The binder covers a surface built largely from β-strands, where hydrophobic patches lie among acidic and polar side chains. This surface belongs to the outer-membrane lipoprotein carrier protein of a Gammaproteobacteria bacterium, and the binder is a nanobody of 124 residues.

Target sequence: MCNSFRSLLRHAGLLLCLWPGLAAQAGSDNLVGRYFADLRSFHAQFVQTVVDSNGEQVQDSKGEVWIEKPGRFRWDYRTPYRQLIVADGKRLWTWDEDLEQATVKTIDEALSSTPAMLLSGFRPLSEVMTWKPLENEDSMQWFSLSPRQADAAVESVRMAFAGGNLSIIEVVDDFGNRTRIVFSDTRRNQPVDPGLFELKLPPGTDIIGAEEP

Starting nanobody: QVQLQESGGGLVQAGGSLRLSCTTSGFTLSTYAMSWFRQAPGEEREFVGAITGLFGLIDYADSVKGRFTISRDNAKNTFYLQMNSLKTEDTAVYYCAKLNRPTYSTNPENYDYWGQGTQVTVSS

A model of the two together, with the target as the first chain:
């Protein structure tokens, strides 16, 4: 199409390609929408911290995440406790190694503004959130996201992009607790092993919940 | 210091509703698993439902699913169990419990802190 536009631009169609304001507006104002519309898979290392309303850090977790839209993900929390949260496209599984316990439920729970659910692709981001740019900070493009429907558990969501890649998600609940996830080694739209979304449990794991559709 | 105190129990007729409260102090309510358990006379403590510290997921025992609802009000440091369509089988002492991790367990022996319990009696 751009070659056809270049051909047209030699006479008339070139005028459409010579509107640099439109290109700048599309690139800047549309980053969140375009990023998530183009996102098919996401793979990264992460660090998750929770800071309470008094400013005290009450949680520090690290792990690895794989997401394949629609509706498949694996959050592998490795420290301080080995925990998996796996969505296989129909079911949500959790596993705690030390408790030797897994839970399973259908993916029909209330839509959550947790980072995992926002990235999951169970629903398009634009159906559940609106967003606007914030001033750039720390050499990153920041966005404020707001739920379309009031969610008593969530006050705000912020996202930061570095070099066009999602780098930070922050969620503040209604009580001022801030969950911050910083991604590193991010890979977007690379092949993902489908076996990652099949939870394989050690023998002797207690399974709780409905295993049927 | 972690403290849990249940309230809201009482006598109610079958088909009725009751809301239990668990007032908490000494920790950030949203970062740990919180669970409701119940114990009928002569029985073991039975899992009722929980909310996790990771992702805020809520799960229920099959026997109460669709009738009971868990919620919380962090401004009041209070964890709730709304019980609807009560049955005589729901008669028990109800306990809230906290686990020192974000994942819940259905095994009561894994919980670190317990409230004193509140009696719920469902009459026919």
């Amino acid at each position: 199409m751009c070659n056809s536009f270049r051909s047209l631009l030699r006479h008339a169609g070139l005028l459409l390609c010579l509107w640099p304001g439109l290109a700048a507006q599309a690139g800047s104002d549309n980053l969140v929408g375009r990023y998530f519309a183009d996102l098919r898979s996401f793979h990264a290392q992460f660090v998750q911290t929770v800071v309470d309303s008094n400013g005290e850090q009450v949680q520090d977790s690290k792990g690895e995440v794989w997401i394949e839209k629609p509706g498949r993900f694996r959050w592998d929390y490795r420290t301080p406790y080995r925990q998996l949260i796996v969505a296989d496209g129909k079911r949500l599984w959790t596993w705690d190694e030390d408790l030797e316990q897994a839970t399973v439920k259908t993916i029909d729970e209330a839509l959550s503004s947790t980072p995992a659910m926002l990235l999951s692709g169970f629903r398009p981001l634009s159906e559940v959130m609106t967003w606007k740019p914030l001033e750039n900070e720390d050499s990153m493009q920041w966005f404020s996201l707001s739920p379309r429907q009031a969610d008593a558990a969530v006050e705000s969501v912020r996202m930061a992009f570095a070099g066009g890649n999602l780098s930070i998600i922050e969620v503040v609940d209604d009580f001022g607790n801030r969950t911050r996830i910083v991604f590193s080694d991010t890979r977007r739209n690379q092949p993902v092993d489908p076996g990652l979304f099949e939870l394989k449990l050690p023998p002797g794991t207690d399974i709780i919940g409905a295993e049927e559709p | 210091q972690v403290q849990l105190q249940e309230s809201g129990g009482g006598l109610v007729q079958a088909g009725g509703s009751l809301r239990l409260s668990c007032t908490t102090s000494g920790f950030t309510l949203s970062t740990y698993a919180m669970s409701w358990f119940r114990q009928a006379p002569g029985e073991e403590r039975e899992f009722v439902g929980a909310i996790t510290g990771l992702f805020g997921l809520i799960d229920y025992a099959d026997s109460v699913k669709g009738r009971f609802t868990i919620s919380r009000d962090n401004a009041k440091n209070t964890f709730y169990l709304q019980m609807n369509s009560l049955k005589t089988e729901d008669t028990a002492v109800y306990y809230c419990a906290k686990l020192n991790r974000p994942t819940y367990s259905t095994n009561p022996e894994n919980y670190d802190y317990w409230g004193q319990g509140t009696q719920v009696t469902v009459s026919s």

Every structure and outcome here comes from computation, and none from measurement. Numbering runs sequentially along each chain rather than by an antibody scheme, and residues belong to the binder unless assigned to the target. Each mutant is made from and compared with the template, the best design so far, which is initially the starting nanobody.

## Mutant 1

Problem: Does swapping Asp59 to Thr and Pro102 to His enhance binding?

Solution: No, predicted binding falls. Asp59 forms a salt bridge with target Lys105, while Pro102 only grazes the target. Losing the charge may matter, but the mutant has no reliable model and neither swap is isolated.

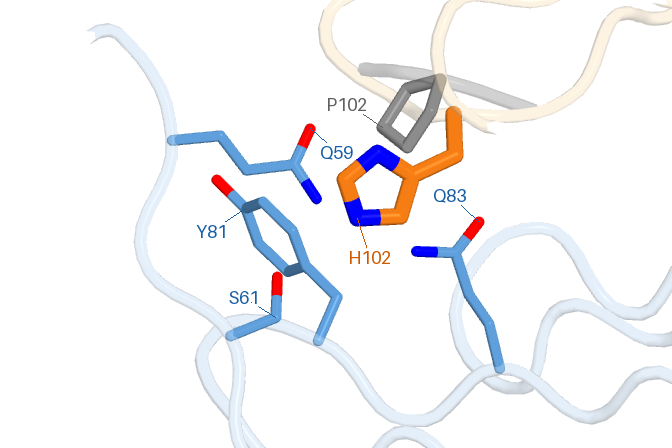
Pro102 (gray) to His (orange), with target Gln59, Tyr81 and Gln83 in blue. Each close-up shows one of several predicted models, with close polar atoms joined by dashes; a bond that most other predictions lack is treated as absent in the text.

## Mutant 2

Problem: The budget covers only mutants that improve binding. Does Arg101 to Tyr qualify?

Solution: It doesn't; computed binding goes down. In CDR3, Arg101 forms salt bridges with target Asp96 and Asp98 and rests against target Tyr81 and Leu99. The mutant's placement is uncertain, but neutral tyrosine presumably cannot replace that charge pairing.

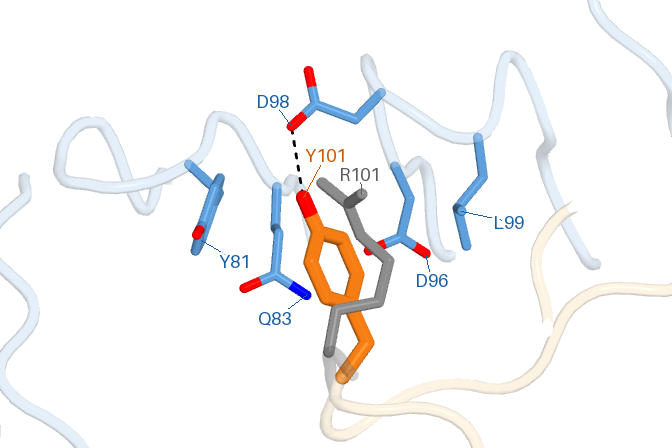
Arg101 to Tyr, near target Tyr81, Asp96 and Asp98.

## Mutant 3

Problem: Should Phe55 to Gln with Arg101 to His be avoided?

Solution: Yes, modelled binding drops, and no dependable arrangement emerges. Phe55 in CDR2 lies against a largely hydrophobic patch including target Trp75, Tyr77 and Ile85. Removing the arginine could explain the drop by itself, so Gln55 cannot be judged.

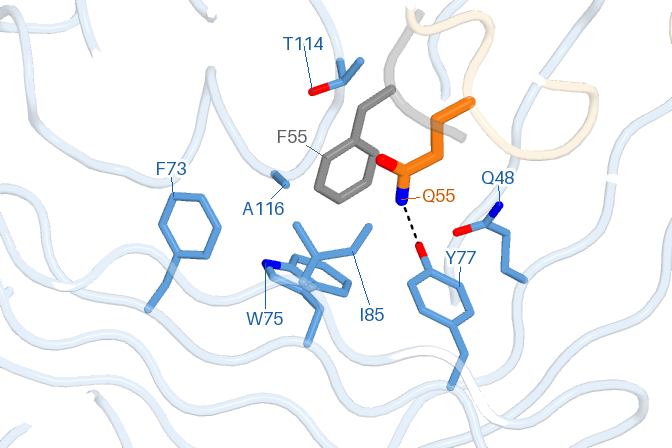
Phe55 to Gln, near target Trp75, Tyr77 and Ile85.

## Mutant 4

Problem: Does Leu57 to Ile enhance binding?

Solution: No, predicted binding is essentially unaltered. Both isomers touch target Leu92 from CDR2. Isoleucine also reaches target Lys105, while Thr31 loses contact with target Val58, apparently an even trade. The template stays.

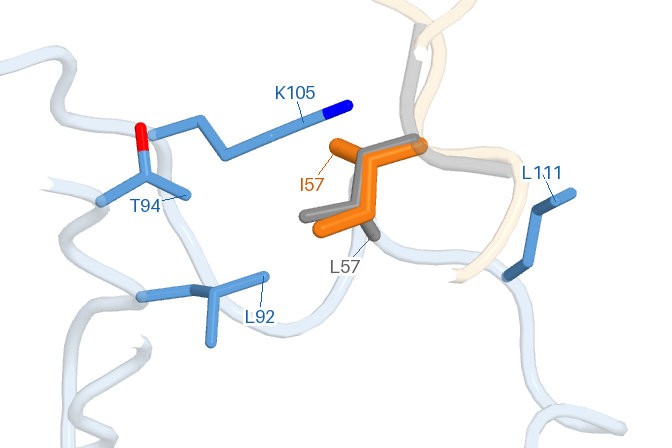
Leu57 to Ile, beside target Leu92 and Lys105.

## Mutant 5

Problem: Does Ser30 to Asp with Leu57 to Phe earn a place in the budget?

Solution: It doesn't; computed binding declines. Ser30 in CDR1 hydrogen-bonds to target Asn177, and Leu57 meets target Leu92. Added charge or added bulk could be responsible, but there is no trustworthy structure to consult.

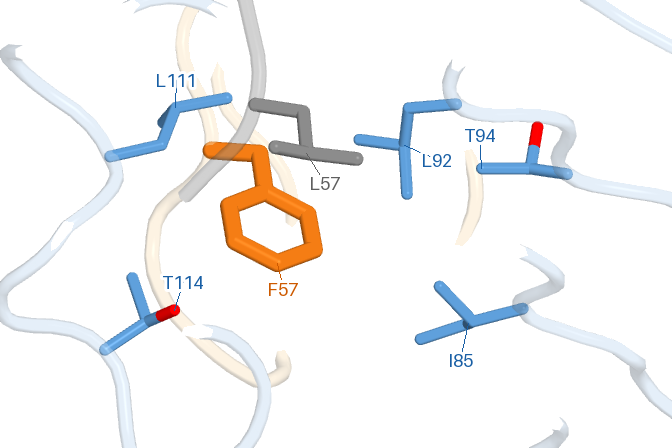
Leu57 to Phe, near target Ile85, Leu92 and Leu111.

## Mutant 6

Problem: Should Thr31 to Asp be avoided?

Solution: Yes, binding is expected to drop. Thr31 in CDR1 leans on target Val58. Although the mutant cannot be placed with confidence, a carboxylate probably suits this nonpolar neighbour poorly.

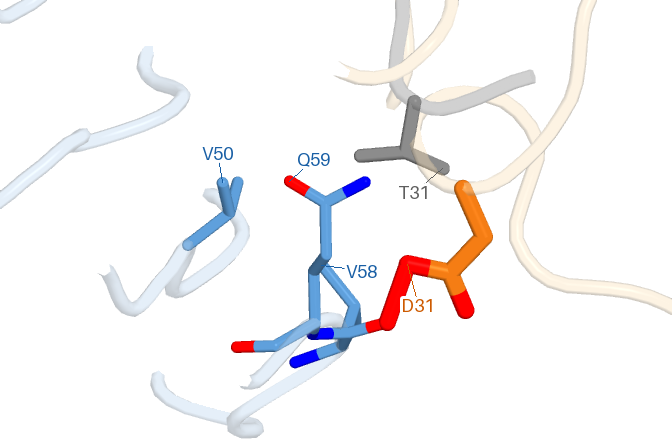
Thr31 to Asp, near target Val50 and Val58.

## Mutant 7

Problem: Does Arg101 to Met enhance binding?

Solution: No, it greatly reduces predicted binding and leaves the binding mode unresolved. Methionine is long and flexible like arginine but cannot form salt bridges with target Asp96 and Asp98, again suggesting that the charge matters.

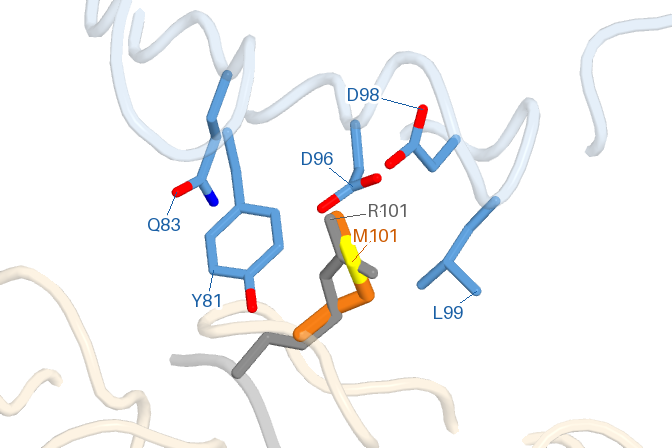
Arg101 to Met, near target Asp96, Asp98 and Leu99.

## Mutant 8

Problem: Only improvements get funded. Does Thr31 to Ile with Thr103 to Asn qualify?

Solution: It qualifies; modelled binding goes up, and both swaps enter the template. Ile31 keeps contact with target Val58 and adds target Val50. In CDR3, Asn103 preserves threonine's hydrogen bonds to target Gln83 and Asp96 but leaves target Leu99, which binder Leu99 and Ser105 now touch. Extra hydrophobic contact may help, though neither swap can take sole credit.

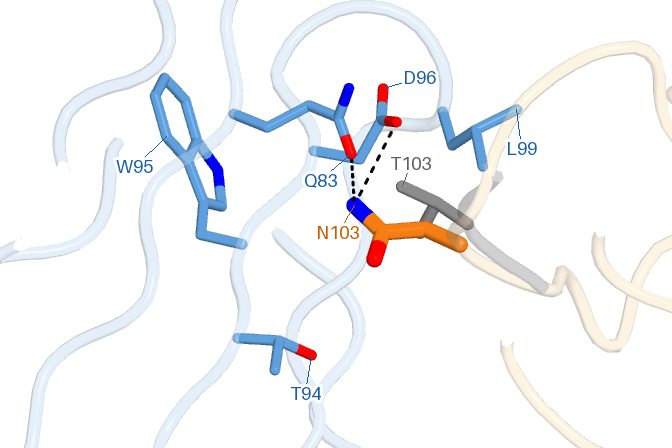
Binder Thr103 to Asn, near target Gln83 and Asp96.

## Mutant 9

Problem: Should Arg101 to Leu with Thr106 to Gln be avoided?

Solution: Yes, computed binding drops. Leu101 still touches target Tyr81 and Leu99 but forfeits the salt bridges. Gln106 stays against target Ile208 but lacks threonine's backbone hydrogen bond to target Gln101, and Asn103 loses its bond to target Gln83. The remaining packing seems unable to compensate.

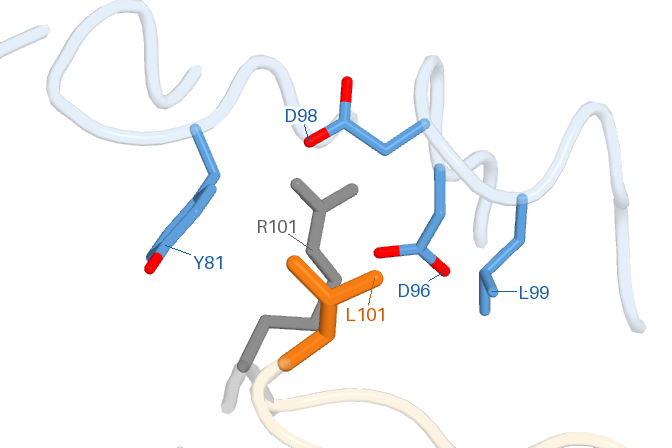
Arg101 to Leu, near target Tyr81, Asp98 and Leu99.

## Mutant 10

Problem: Does Tyr32 to Arg with Leu57 to Pro enhance binding?

Solution: No, it reduces predicted binding. Tyr32 in CDR1 hydrogen-bonds to the backbone of target Val58, a residue that arginine merely brushes. Proline gives up leucine's contacts with target Leu92 and Leu111. Either loss could contribute.

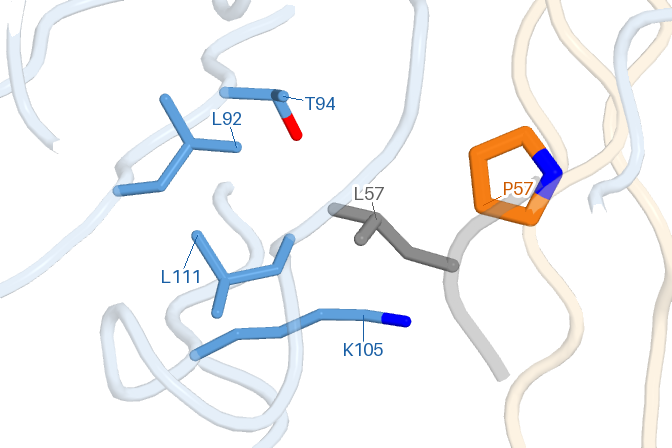
Leu57 to Pro, near target Leu92, Lys105 and Leu111.

## Mutant 11

Problem: With money only for gains, does Asn110 to Ile qualify?

Solution: It doesn't; modelled binding is about flat, so the template stays. Asn110 in CDR3 sits against target Leu99, which isoleucine hardly reaches. Phe55 gains contact with target Trp75 and Tyr77 while other packing lapses, so the changes may cancel.

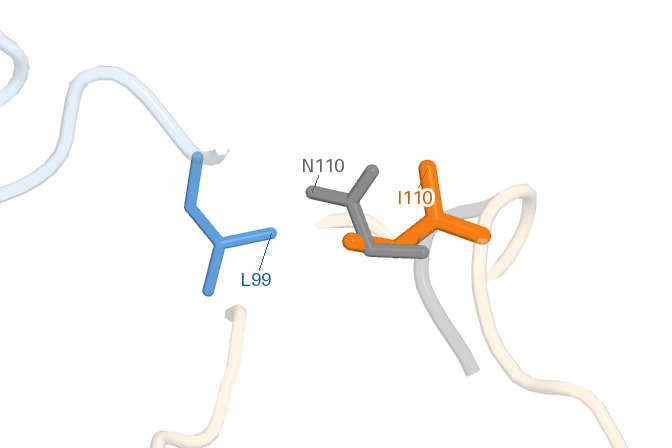
Asn110 to Ile, beside target Leu99.

## Mutant 12

Problem: Should Asp59 to Trp be avoided?

Solution: Yes, predicted binding drops. Tryptophan spreads across target Thr103, Val104 and Lys105, but CDR2 loses its salt bridge to that lysine. The charge pair appears to be worth more than the broader contact.

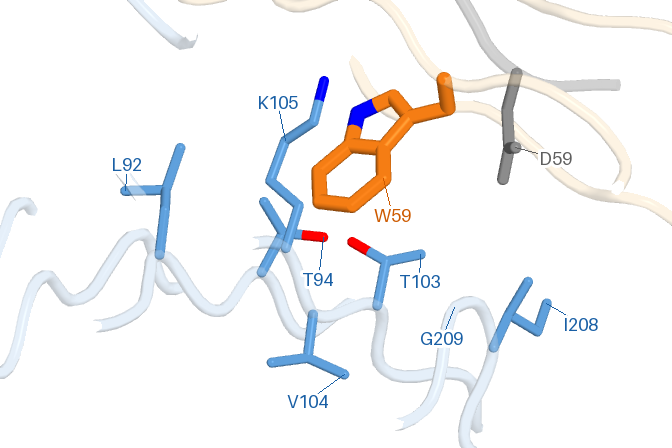
Asp59 to Trp, near target Thr103, Val104 and Lys105.

## Mutant 13

Problem: Does Phe55 to Glu enhance binding?

Solution: Yes, it enhances computed binding and joins the template. Phenylalanine contacts target Ile85, Thr114, Ala116 and Met117, of which glutamate keeps only the threonine. Leu57 also loses packing, while Ile31 gains target Asp52 and Asn177. These contacts do not readily explain the improvement.

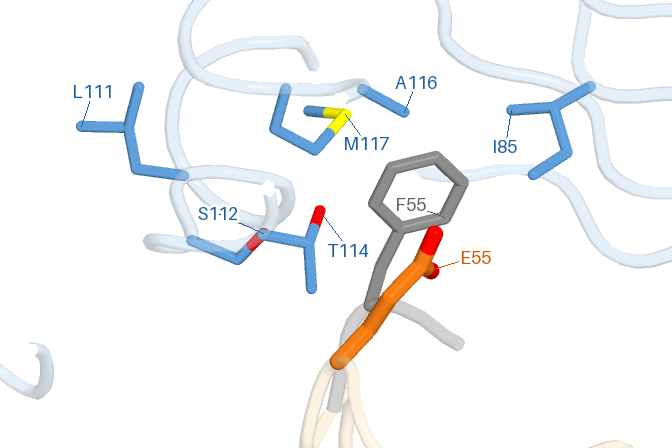
Phe55 to Glu, near target Ile85, Thr114 and Met117.

## Mutant 14

Problem: Does Asn100 to Asp with Thr106 to Ser qualify for a budget reserved for improvements?

Solution: It qualifies; predicted binding rises, and both CDR3 swaps are kept. Position 100 makes no lasting target contact before or after. Ser106 retains threonine's contacts with target Gln101 and Ile208 and adds a hydrogen bond to target Asp206. Phe47 and Asp59 now reach target Ile208 too, although Tyr104 loses its backbone bond to target Gln101. The new contacts plausibly help, but the swaps are not tested separately.

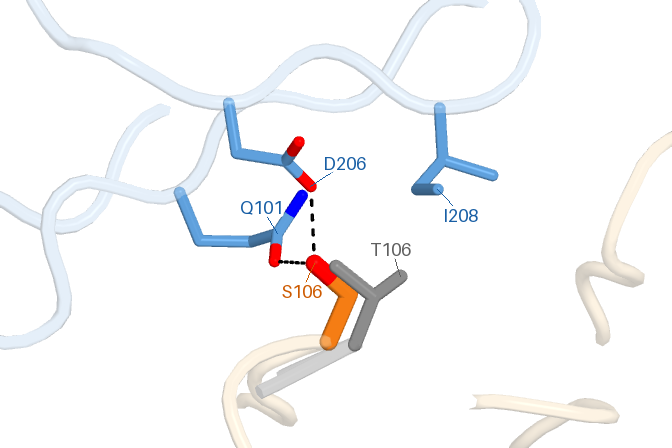
Thr106 to Ser, near target Gln101, Asp206 and Ile208.

## Mutant 15

Problem: Should Ile31 to Thr with Pro102 to Leu be avoided?

Solution: Yes, modelled binding drops sharply. Ile31 presses against target Asp52, Val58 and Asn177, which threonine only skims. Leu102, like proline, scarcely meets target Gln59. The binder shifts, and Asn103 loses its hydrogen bond to target Gln83. Lost packing, a loop freed from proline's constraint, or both may be responsible.

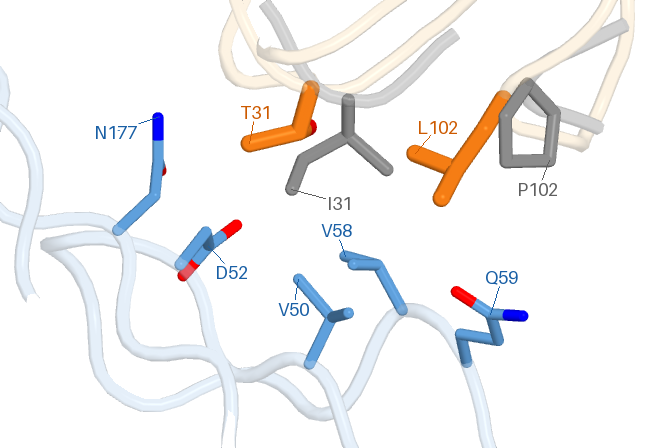
Ile31 to Thr and Pro102 to Leu, near target Asp52, Val58, Gln59 and Asn177.

## Mutant 16

Problem: Does Asn103 to Asp with Ser105 to Phe enhance binding?

Solution: No, predicted binding is far weaker, with no convincing docked structure. Asn103 hydrogen-bonds to target Gln83 and Asp96, and Ser105 touches target Leu99. Aspartate may repel target Asp96, and phenylalanine may crowd the site, but their effects cannot be separated.

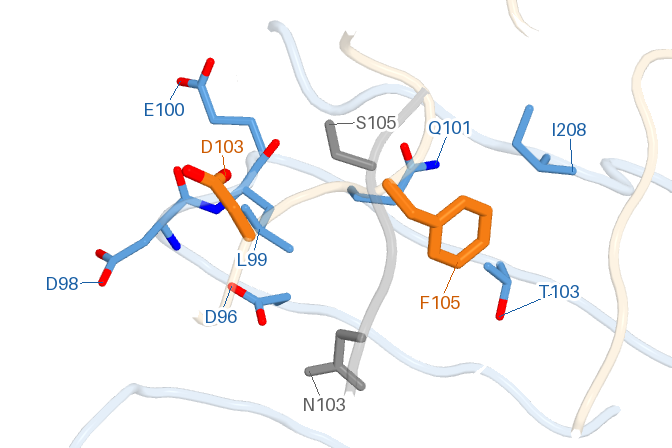
Asn103 to Asp and Ser105 to Phe, laid onto the template's pose near target Asp96, Leu99 and Gln101.

## Mutant 17

Problem: If only better binders are affordable, does Tyr104 to Ile qualify?

Solution: It qualifies; computed binding goes up, and the swap is kept. Tyrosine in CDR3 contacts target Thr103, whereas isoleucine also reaches target Ile208. Ser105 gains a hydrogen bond to target Gln101 as Ser106 loses one. The branched nonpolar side chain may fit these strand residues better.

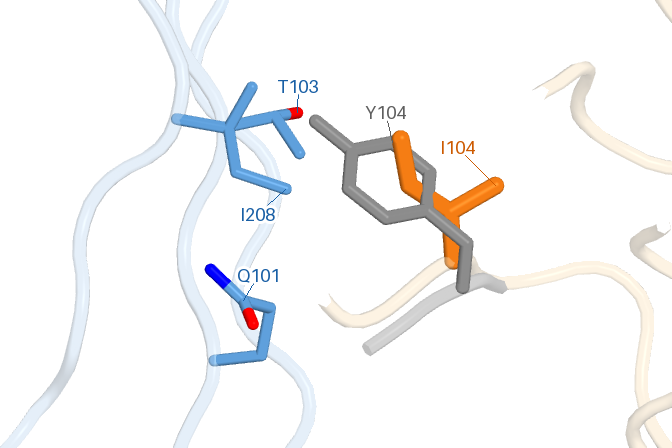
Tyr104 to Ile, near target Gln101, Thr103 and Ile208.

## What the target wants

The best design carries Thr31 to Ile, Phe55 to Glu, Asn100 to Asp, Thr103 to Asn, Tyr104 to Ile and Thr106 to Ser. It is predicted to bind far better than the starting nanobody, and its interface is modelled with confidence.

Final nanobody: QVQLQESGGGLVQAGGSLRLSCTTSGFTLSIYAMSWFRQAPGEEREFVGAITGLEGLIDYADSVKGRFTISRDNAKNTFYLQMNSLKTEDTAVYYCAKLDRPNISSNPENYDYWGQGTQVTVSS

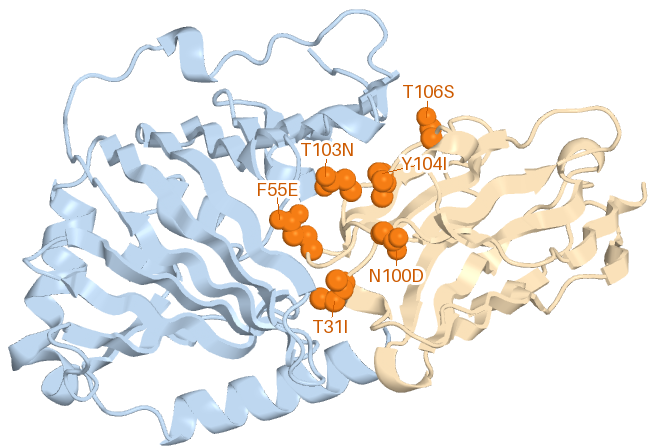
The final complex, with the target pale blue, the binder pale orange and the side chains that differ from the start as orange spheres.

The predictions favor matched charges, with Arg101 facing target Asp96 and Asp98, and Asp59 facing target Lys105. They also favor a neutral hydrogen-bonding residue at 103 for target Gln83 and Asp96, and a small hydroxyl at 106 near target Asp206. Branched hydrophobic side chains suit position 31, against target Val58, and position 104, against target Thr103 and Ile208. The evidence for Ile31, Asp100, Asn103 and Ser106 comes from paired swaps, whereas Glu55 and Ile104 each help on their own. Position 55 needs no aromatic ring despite its hydrophobic neighbours.

The predictions argue against removing the charge at 101, trading the salt bridge at 59 for bulk, or placing an acid at 31. More tentatively, since only paired swaps test them, they discourage replacing Pro102, putting phenylalanine or proline at 57, and combining an acid at 103 with a large ring at 105.